# Redesigning a minibinder against a Flammeovirga transposase IS200-like domain-containing protein

Target sequence: MKNRQTLRLTEWDYRWEADYFITICTKDFKSKFGKIENGKMTLSPVGIIAELFWYQIPTFKTNISLGTYVIIPNHLHGILQVRDFSNKKETQSLISPQIKSYNKSYSTASPKEGSISAIVRSYKSAVTKHARRLGYSFEWQPKFYDHIIRDGKDFVRIENYIDNNIENWNKDRFFK

Starting binder sequence: QITEEELKELAKILIEIFKEDGWTKDDVSDWVEKVIEKYKKRGSSNSKKFLKFFKFFFKEIRKFQ

Structure prediction before any mutation:
Amino acid sequence: MKNRQTLRLTEWDYRWEADYFITICTKDFKSKFGKIENGKMTLSPVGIIAELFWYQIPTFKTNISLGTYVIIPNHLHGILQVRDFSNKKETQSLISPQIKSYNKSYSTASPKEGSISAIVRSYKSAVTKHARRLGYSFEWQPKFYDHIIRDGKDFVRIENYIDNNIENWNKDRFFK
Amino acid sequence: QITEEELKELAKILIEIFKEDGWTKDDVSDWVEKVIEKYKKRGSSNSKKFLKFFKFFFKEIRKFQ
Repeated sequence: MKNRQTLRLTEWDYRWEADYFITICTKDFKSKFGKIENGKMTLSPVGIIAELFWYQIPTFKTNISLGTYVIIPNHLHGILQVRDFSNKKETQSLISPQIKSYNKSYSTASPKEGSISAIVRSYKSAVTKHARRLGYSFEWQPKFYDHIIRDGKDFVRIENYIDNNIENWNKDRFFK
Repeated sequence: QITEEELKELAKILIEIFKEDGWTKDDVSDWVEKVIEKYKKRGSSNSKKFLKFFKFFFKEIRKFQ
């Protein structure tokens, strides 16, 4: 079963410093990103664009780091880690990502450009724009799914889910 | 099925985005190293097109100067 959280949390649940488990689906769950055969994902042209622009997310000059991710034929999963880099030494010591993100405002941020929703929207827009530019039709499902990772045990569980998703594709609820 | 010409265009597009976002040549090089490391860990023939993409990307990075 997919993440039980709604397609979107309330705006202030996207406070800074947190780890976000993100799921973004293609329109109608069409296998636009490629196919899995013998436990191996072969990316389509749109899948390649989606992966390259996933790696481009930190260039939005945000305090975003990438965790693990996976591109599946009709969706992707990824971890986006939001940190306040002005306190990098403090966050590197012993602090849970979730604790810091809930108690601190980003000094330069309006959340509007650096919020997880704005980042995902920019990502989805970039993939669509450049797929169309190269002659590939592509549409996203509206919105996205997110889950704020609560602690280290939850992080490891989600990380393992993502890292094994290609192998478990035939058991995935979106399997077609 | 993505062509080599499309990979070259994607490399140029990404480099222009990095420039517009104020990334230095060193910032871009660090990004490339992280991406290549992840593709090496995947260790599949699916990575060949991405390695070719990074060859084009390195060629375009040199034009920062």

All structures and outcomes described here come from computation, and none from experiment.

## 1. I17->V and S47->Y

With I17->V in the binder's first helix and S47->Y in its third, computed binding goes up. I17 lies against target F53, whereas the smaller valine meets target Q56. Neither serine nor tyrosine at 47 keeps steady contact with the target. The contacts do not reveal which replacement helps, and both are carried forward.

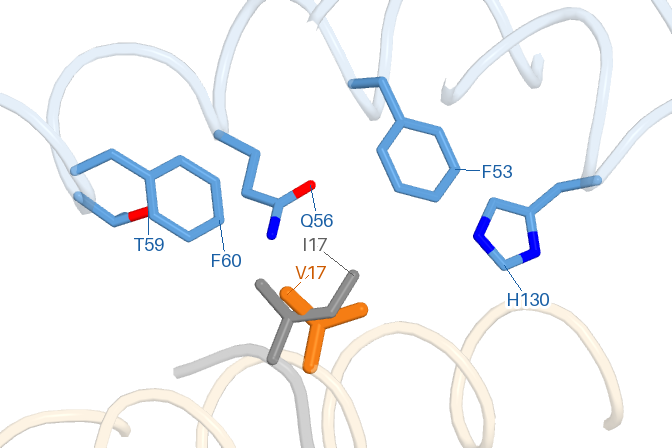
I17->V near target F53, Q56 and H130, with the old side chain gray, the new one orange and target residues blue. Only one of the repeated predictions is pictured each time, with dashes for its possible hydrogen bonds; the text counts only contacts that most of the models share.

## 2. F50->D

The calculation strongly disfavors F50->D in helix 3. The binder's phenylalanine rests against target L43, E51 and L52; with aspartate, no reliable binding pose emerges. A small negative group probably suits neither the leucines nor the neighboring glutamate. F50 stays.

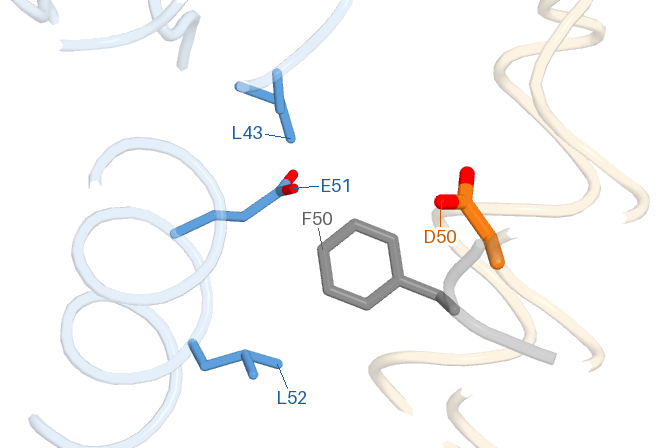
F50->D beside target L43, E51 and L52.

## 3. E6->D and R42->I

Combining E6->D in helix 1 with R42->I in helix 2 gives a variant that ranks lower, so it is dropped. The shorter aspartate preserves glutamate's hydrogen bond and contact with target Y136. Arginine lies along target Y69 and hydrogen-bonds to its backbone, while isoleucine only grazes target Y55 and Y69. That lost bond is a plausible cause, though the replacements are not tested separately.

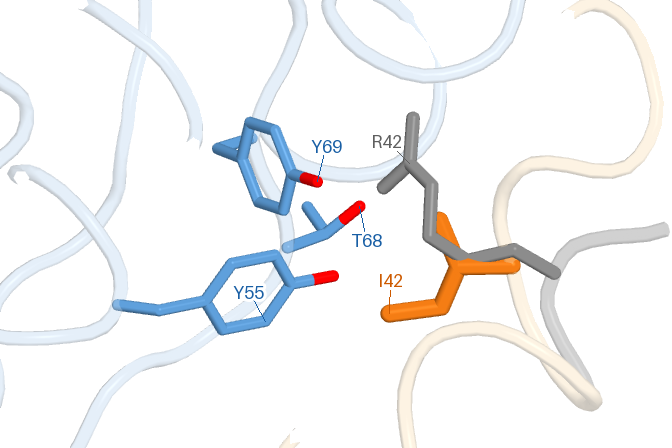
R42->I near target Y55, T68 and Y69.

## 4. I2->K

For I2->K, in the binder's N-terminal loop, the predicted effect is strongly negative. Isoleucine covers target P45 and I48, and the lysine variant cannot be placed with confidence. This nonpolar patch seems to tolerate a charge poorly, and the replacement is discarded.

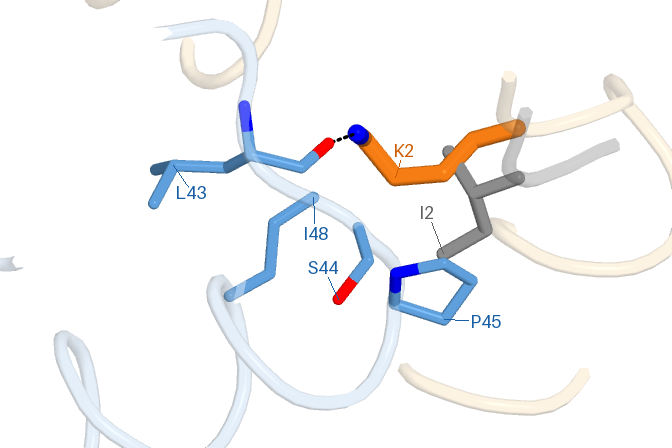
I2->K beside target P45 and I48.

## 5. I13->V

Computed binding goes down with I13->V in helix 1. Isoleucine reaches target H130 and R133, but valine, one carbon smaller, reaches only H130. The extra carbon probably supplies useful packing against the arginine, and I13 is retained.

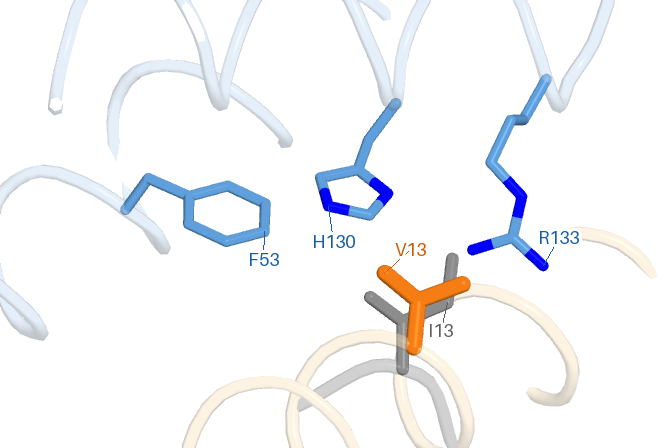
I13->V near target F53, H130 and R133.

## 6. W31->S

The variant carrying W31->S in helix 2 ranks much lower. Tryptophan presses against target Y55, and with serine the pose becomes uncertain. Serine offers little surface to a tyrosine ring, and losing so large a side chain may also loosen the binder's own fold. W31 remains.

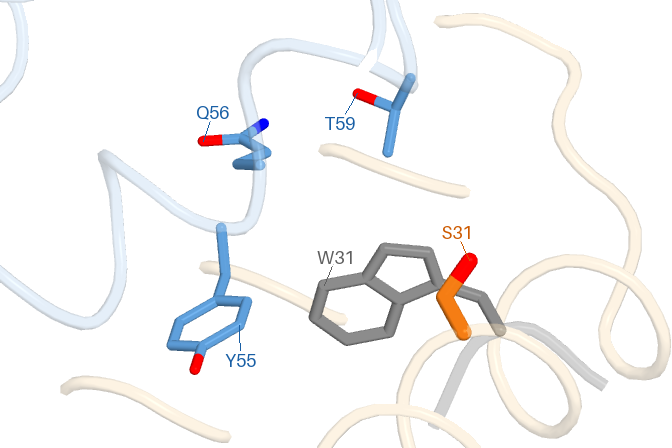
W31->S near target Y55, Q56 and T59, with the variant laid onto the earlier pose.

## 7. K49->E

K49->E, in helix 3, is strongly favored by the calculation. Lysine only brushes target L43 and I48, whereas glutamate settles against I48. Binder S45 gains contact with target K40, while binder V17 leaves target Q56 and binder Y39 loses its hydrogen bond and packing with target E51. Reversing the charge may help the binder seat itself, but no new salt bridge explains the size of the gain. This becomes the best design so far.

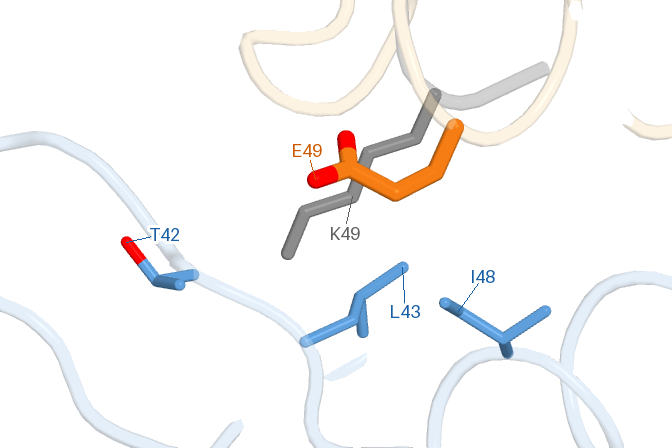
K49->E near target T42, L43 and I48.

## 8. V17->I and F18->W

Computed binding falls sharply when helix 1 receives V17->I and F18->W. Isoleucine firms up valine's faint contacts with target F53 and H130, but tryptophan only skims target Q56, where phenylalanine sits snugly. Binder L14 gains target L52, and binder Y39 regains target E51. These added contacts leave the decline unexplained, although the extra bulk may fit poorly. Neither replacement is kept.

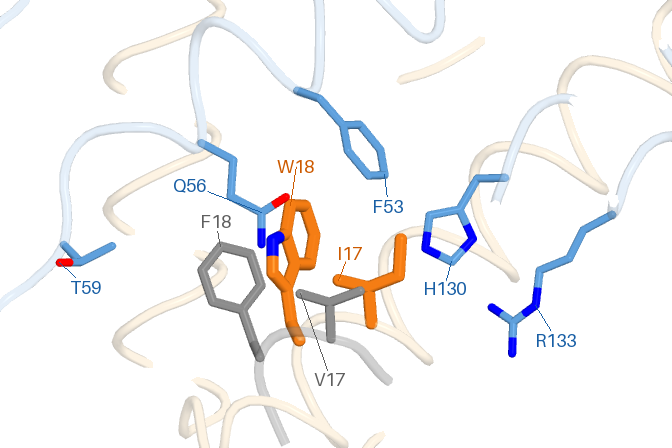
V17->I and F18->W near target F53, Q56 and H130.

## 9. N46->K

N46->K, in the loop before helix 3, has a large negative predicted effect. Asparagine touches target L43 and hydrogen-bonds to the backbone of target M41 and L43. Lysine instead bonds to the backbone of target Y69 in a shifted pose, with binder R42 losing Y69 and binder S45 losing target K40. The short amide appears to anchor this loop, and it stays.

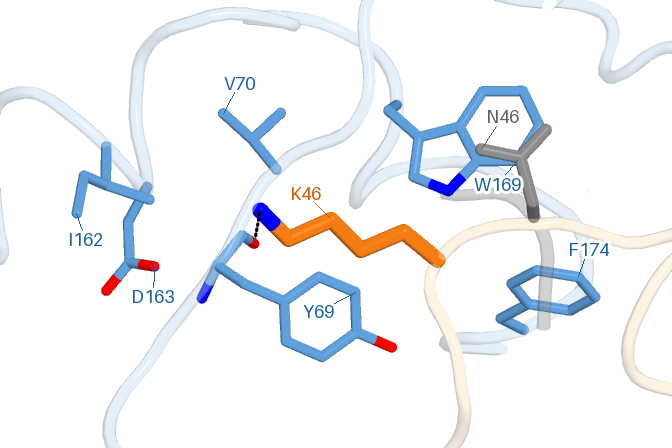
N46->K near target Y69 and V70, with the old binder laid onto the new pose.

## 10. N46->M

At the same position, N46->M ranks far below the best design so far and is set aside. Methionine still touches target L43, but the backbone hydrogen bonds disappear, as does the contact of binder S45 with target K40. Together with the lysine result, this suggests that the site needs asparagine's short, polar geometry.

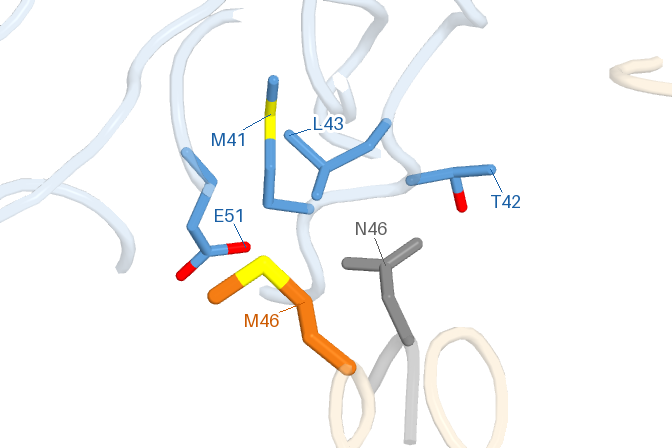
N46->M beside target M41, T42 and L43.

## 11. L14->K and E16->K

The calculation heavily disfavors L14->K with E16->K, both in helix 1. At 14, leucine's packing against target F53 and Q56 gives way to a hydrogen bond with Q56. At 16, a salt bridge to target R133 becomes a close approach of like charges. Binder Y39 again recovers target E51. Lost packing and repulsion could each contribute, and the pair is dropped.

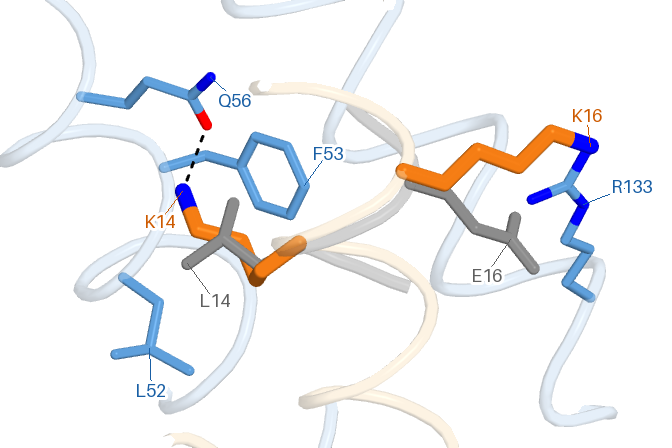
L14->K and E16->K near target F53, Q56 and R133.

## 12. L10->W and F53->W

With the binder replacements L10->W in helix 1 and F53->W in helix 3, computed binding goes down steeply. L10 nestles among target I49, L52 and L134, and binder F53 also meets L52. The variant has no dependable pose. Either tryptophan might overcrowd this hydrophobic surface, and neither is adopted.

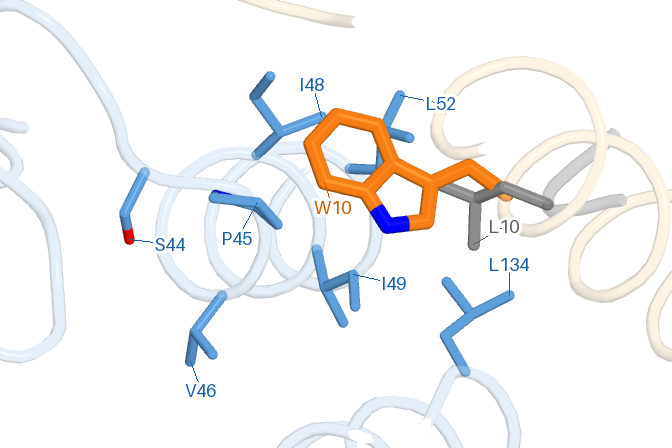
L10->W near target I49, L52 and L134, with the variant laid onto the earlier pose.

## 13. E16->W

The predicted effect of E16->W in helix 1 is negative. Glutamate's salt bridge to target R133 is lost, and tryptophan finds no lasting partner. Binder L10 also leaves target L52, and binder S45 leaves target K40. This single replacement supports the idea that a negative charge belongs opposite R133, so E16 stays.

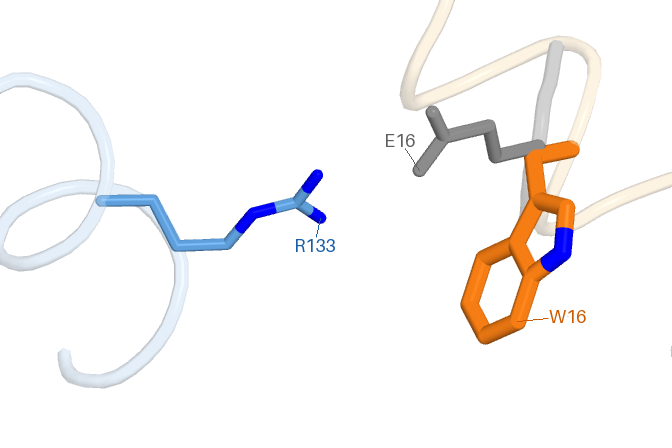
E16->W beside target R133.

## 14. V17->I and R42->Y

Pairing V17->I in helix 1 with R42->Y in helix 2 ranks much lower. Valine lightly touches target F53, Q56 and H130, while arginine here forms a salt bridge with target E51 and hydrogen-bonds to the ring hydroxyl and backbone of target Y69. The variant yields no trustworthy pose. Tyrosine lacks arginine's charge and flexibility, but isoleucine may share the blame. Both are discarded.

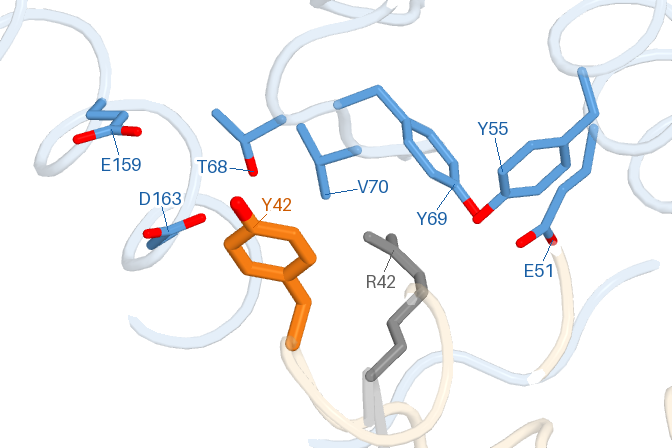
R42->Y near target E51, Y55 and Y69.

## 15. V35->M

Computed binding is essentially unchanged by V35->M in helix 2. Methionine keeps valine's contact with target Y55 and extends to target L52. Meanwhile binder S45 loses target K40, and binder N46 loses its bond to the backbone of target M41. Gains and losses may cancel, and V35 is retained.

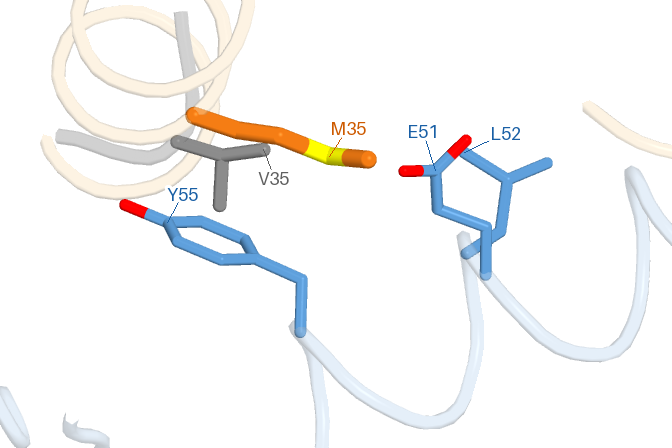
V35->M near target E51, L52 and Y55.

## 16. I2->M

The variant with I2->M in the N-terminal loop ranks higher and is carried forward. Like isoleucine, methionine covers target P45 and I48. Binder L14 gains target L52, V17 settles against target H130, and D21 forms a backbone hydrogen bond with target K61. Binder S45, N46 and F50 lose their links to target K40, M41 and E51, respectively. A flexible side chain that remains nonpolar, unlike lysine, may let helix 1 sit better.

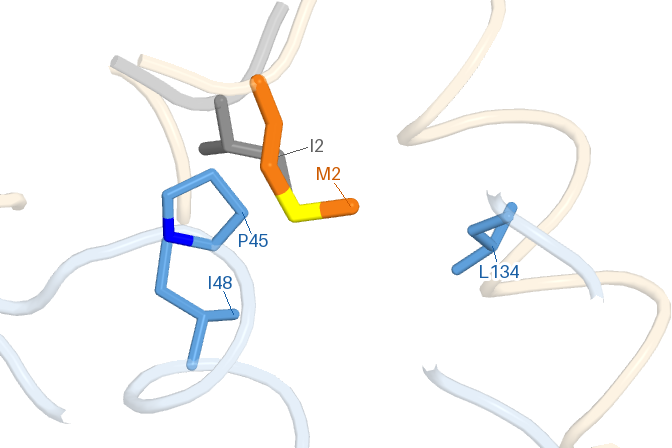
I2->M near target P45, I48 and L134.

## 17. V17->I and W31->F

Together, V17->I in helix 1 and W31->F in helix 2 are strongly disfavored by the calculation. Position 17 keeps target H130 but trades target F53 for R133. Phenylalanine retains tryptophan's contacts with target Y55 and Q56 and adds L52, yet cannot donate the hydrogen bond to Y55's backbone. The pose shifts: binder L10, W23 and Y47 gain contacts, while M2 loses target I48 and E6 loses target Y136. Either replacement could be responsible, and neither is kept.

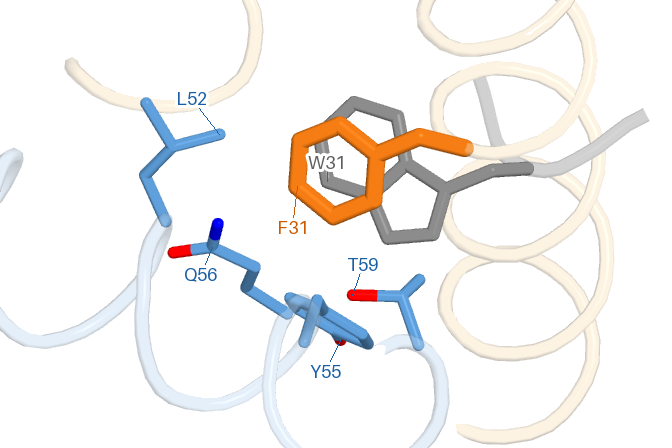
W31->F near target L52, Y55 and Q56.

## What this target wants from a binder

The best design overall is variant 16, which carries I2->M, I17->V, S47->Y and K49->E. It ranks far above the start, with a confidently predicted interface.

Final binder sequence: QMTEEELKELAKILIEVFKEDGWTKDDVSDWVEKVIEKYKKRGSSNYKEFLKFFKFFFKEIRKFQ

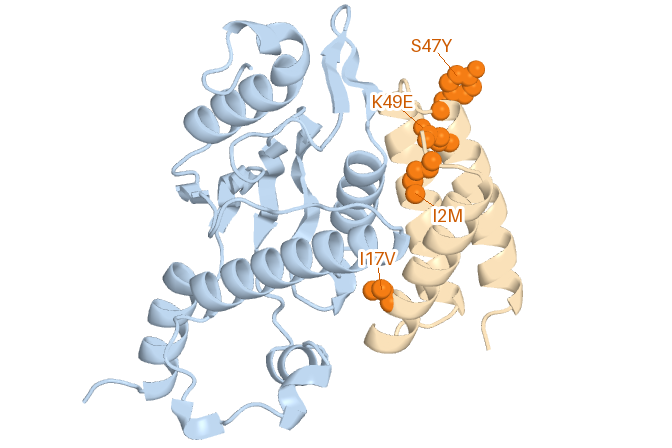
The final complex, with the target pale blue, the binder pale orange and side chains that differ from the start as orange spheres.

The predictions favor nonpolar binder side chains over the target's hydrophobic surface: methionine at 2 against P45 and I48, phenylalanine at 50 against L43, I48 and L52, and tryptophan at 31 against Y55. Isoleucine is preferred to valine at 13, while 35 accepts valine or methionine. Binder L10, L14 and F53 converge on target L52, though they are only changed in paired replacements.

Among polar binder residues, the predictions favor glutamate over lysine at 49, glutamate at 16 opposite target R133, and asparagine at 46 for bonding to the target's backbone. Arginine at 42, beside target Y69, and valine at 17 also look preferable, but neither is tested alone.

The calculations argue against putting charges on the hydrophobic anchors, shrinking those anchors, or adding bulk merely to gain contacts. Pairs that introduce tryptophan at 10, 18 or 53, or restore isoleucine at 17, all rank much lower.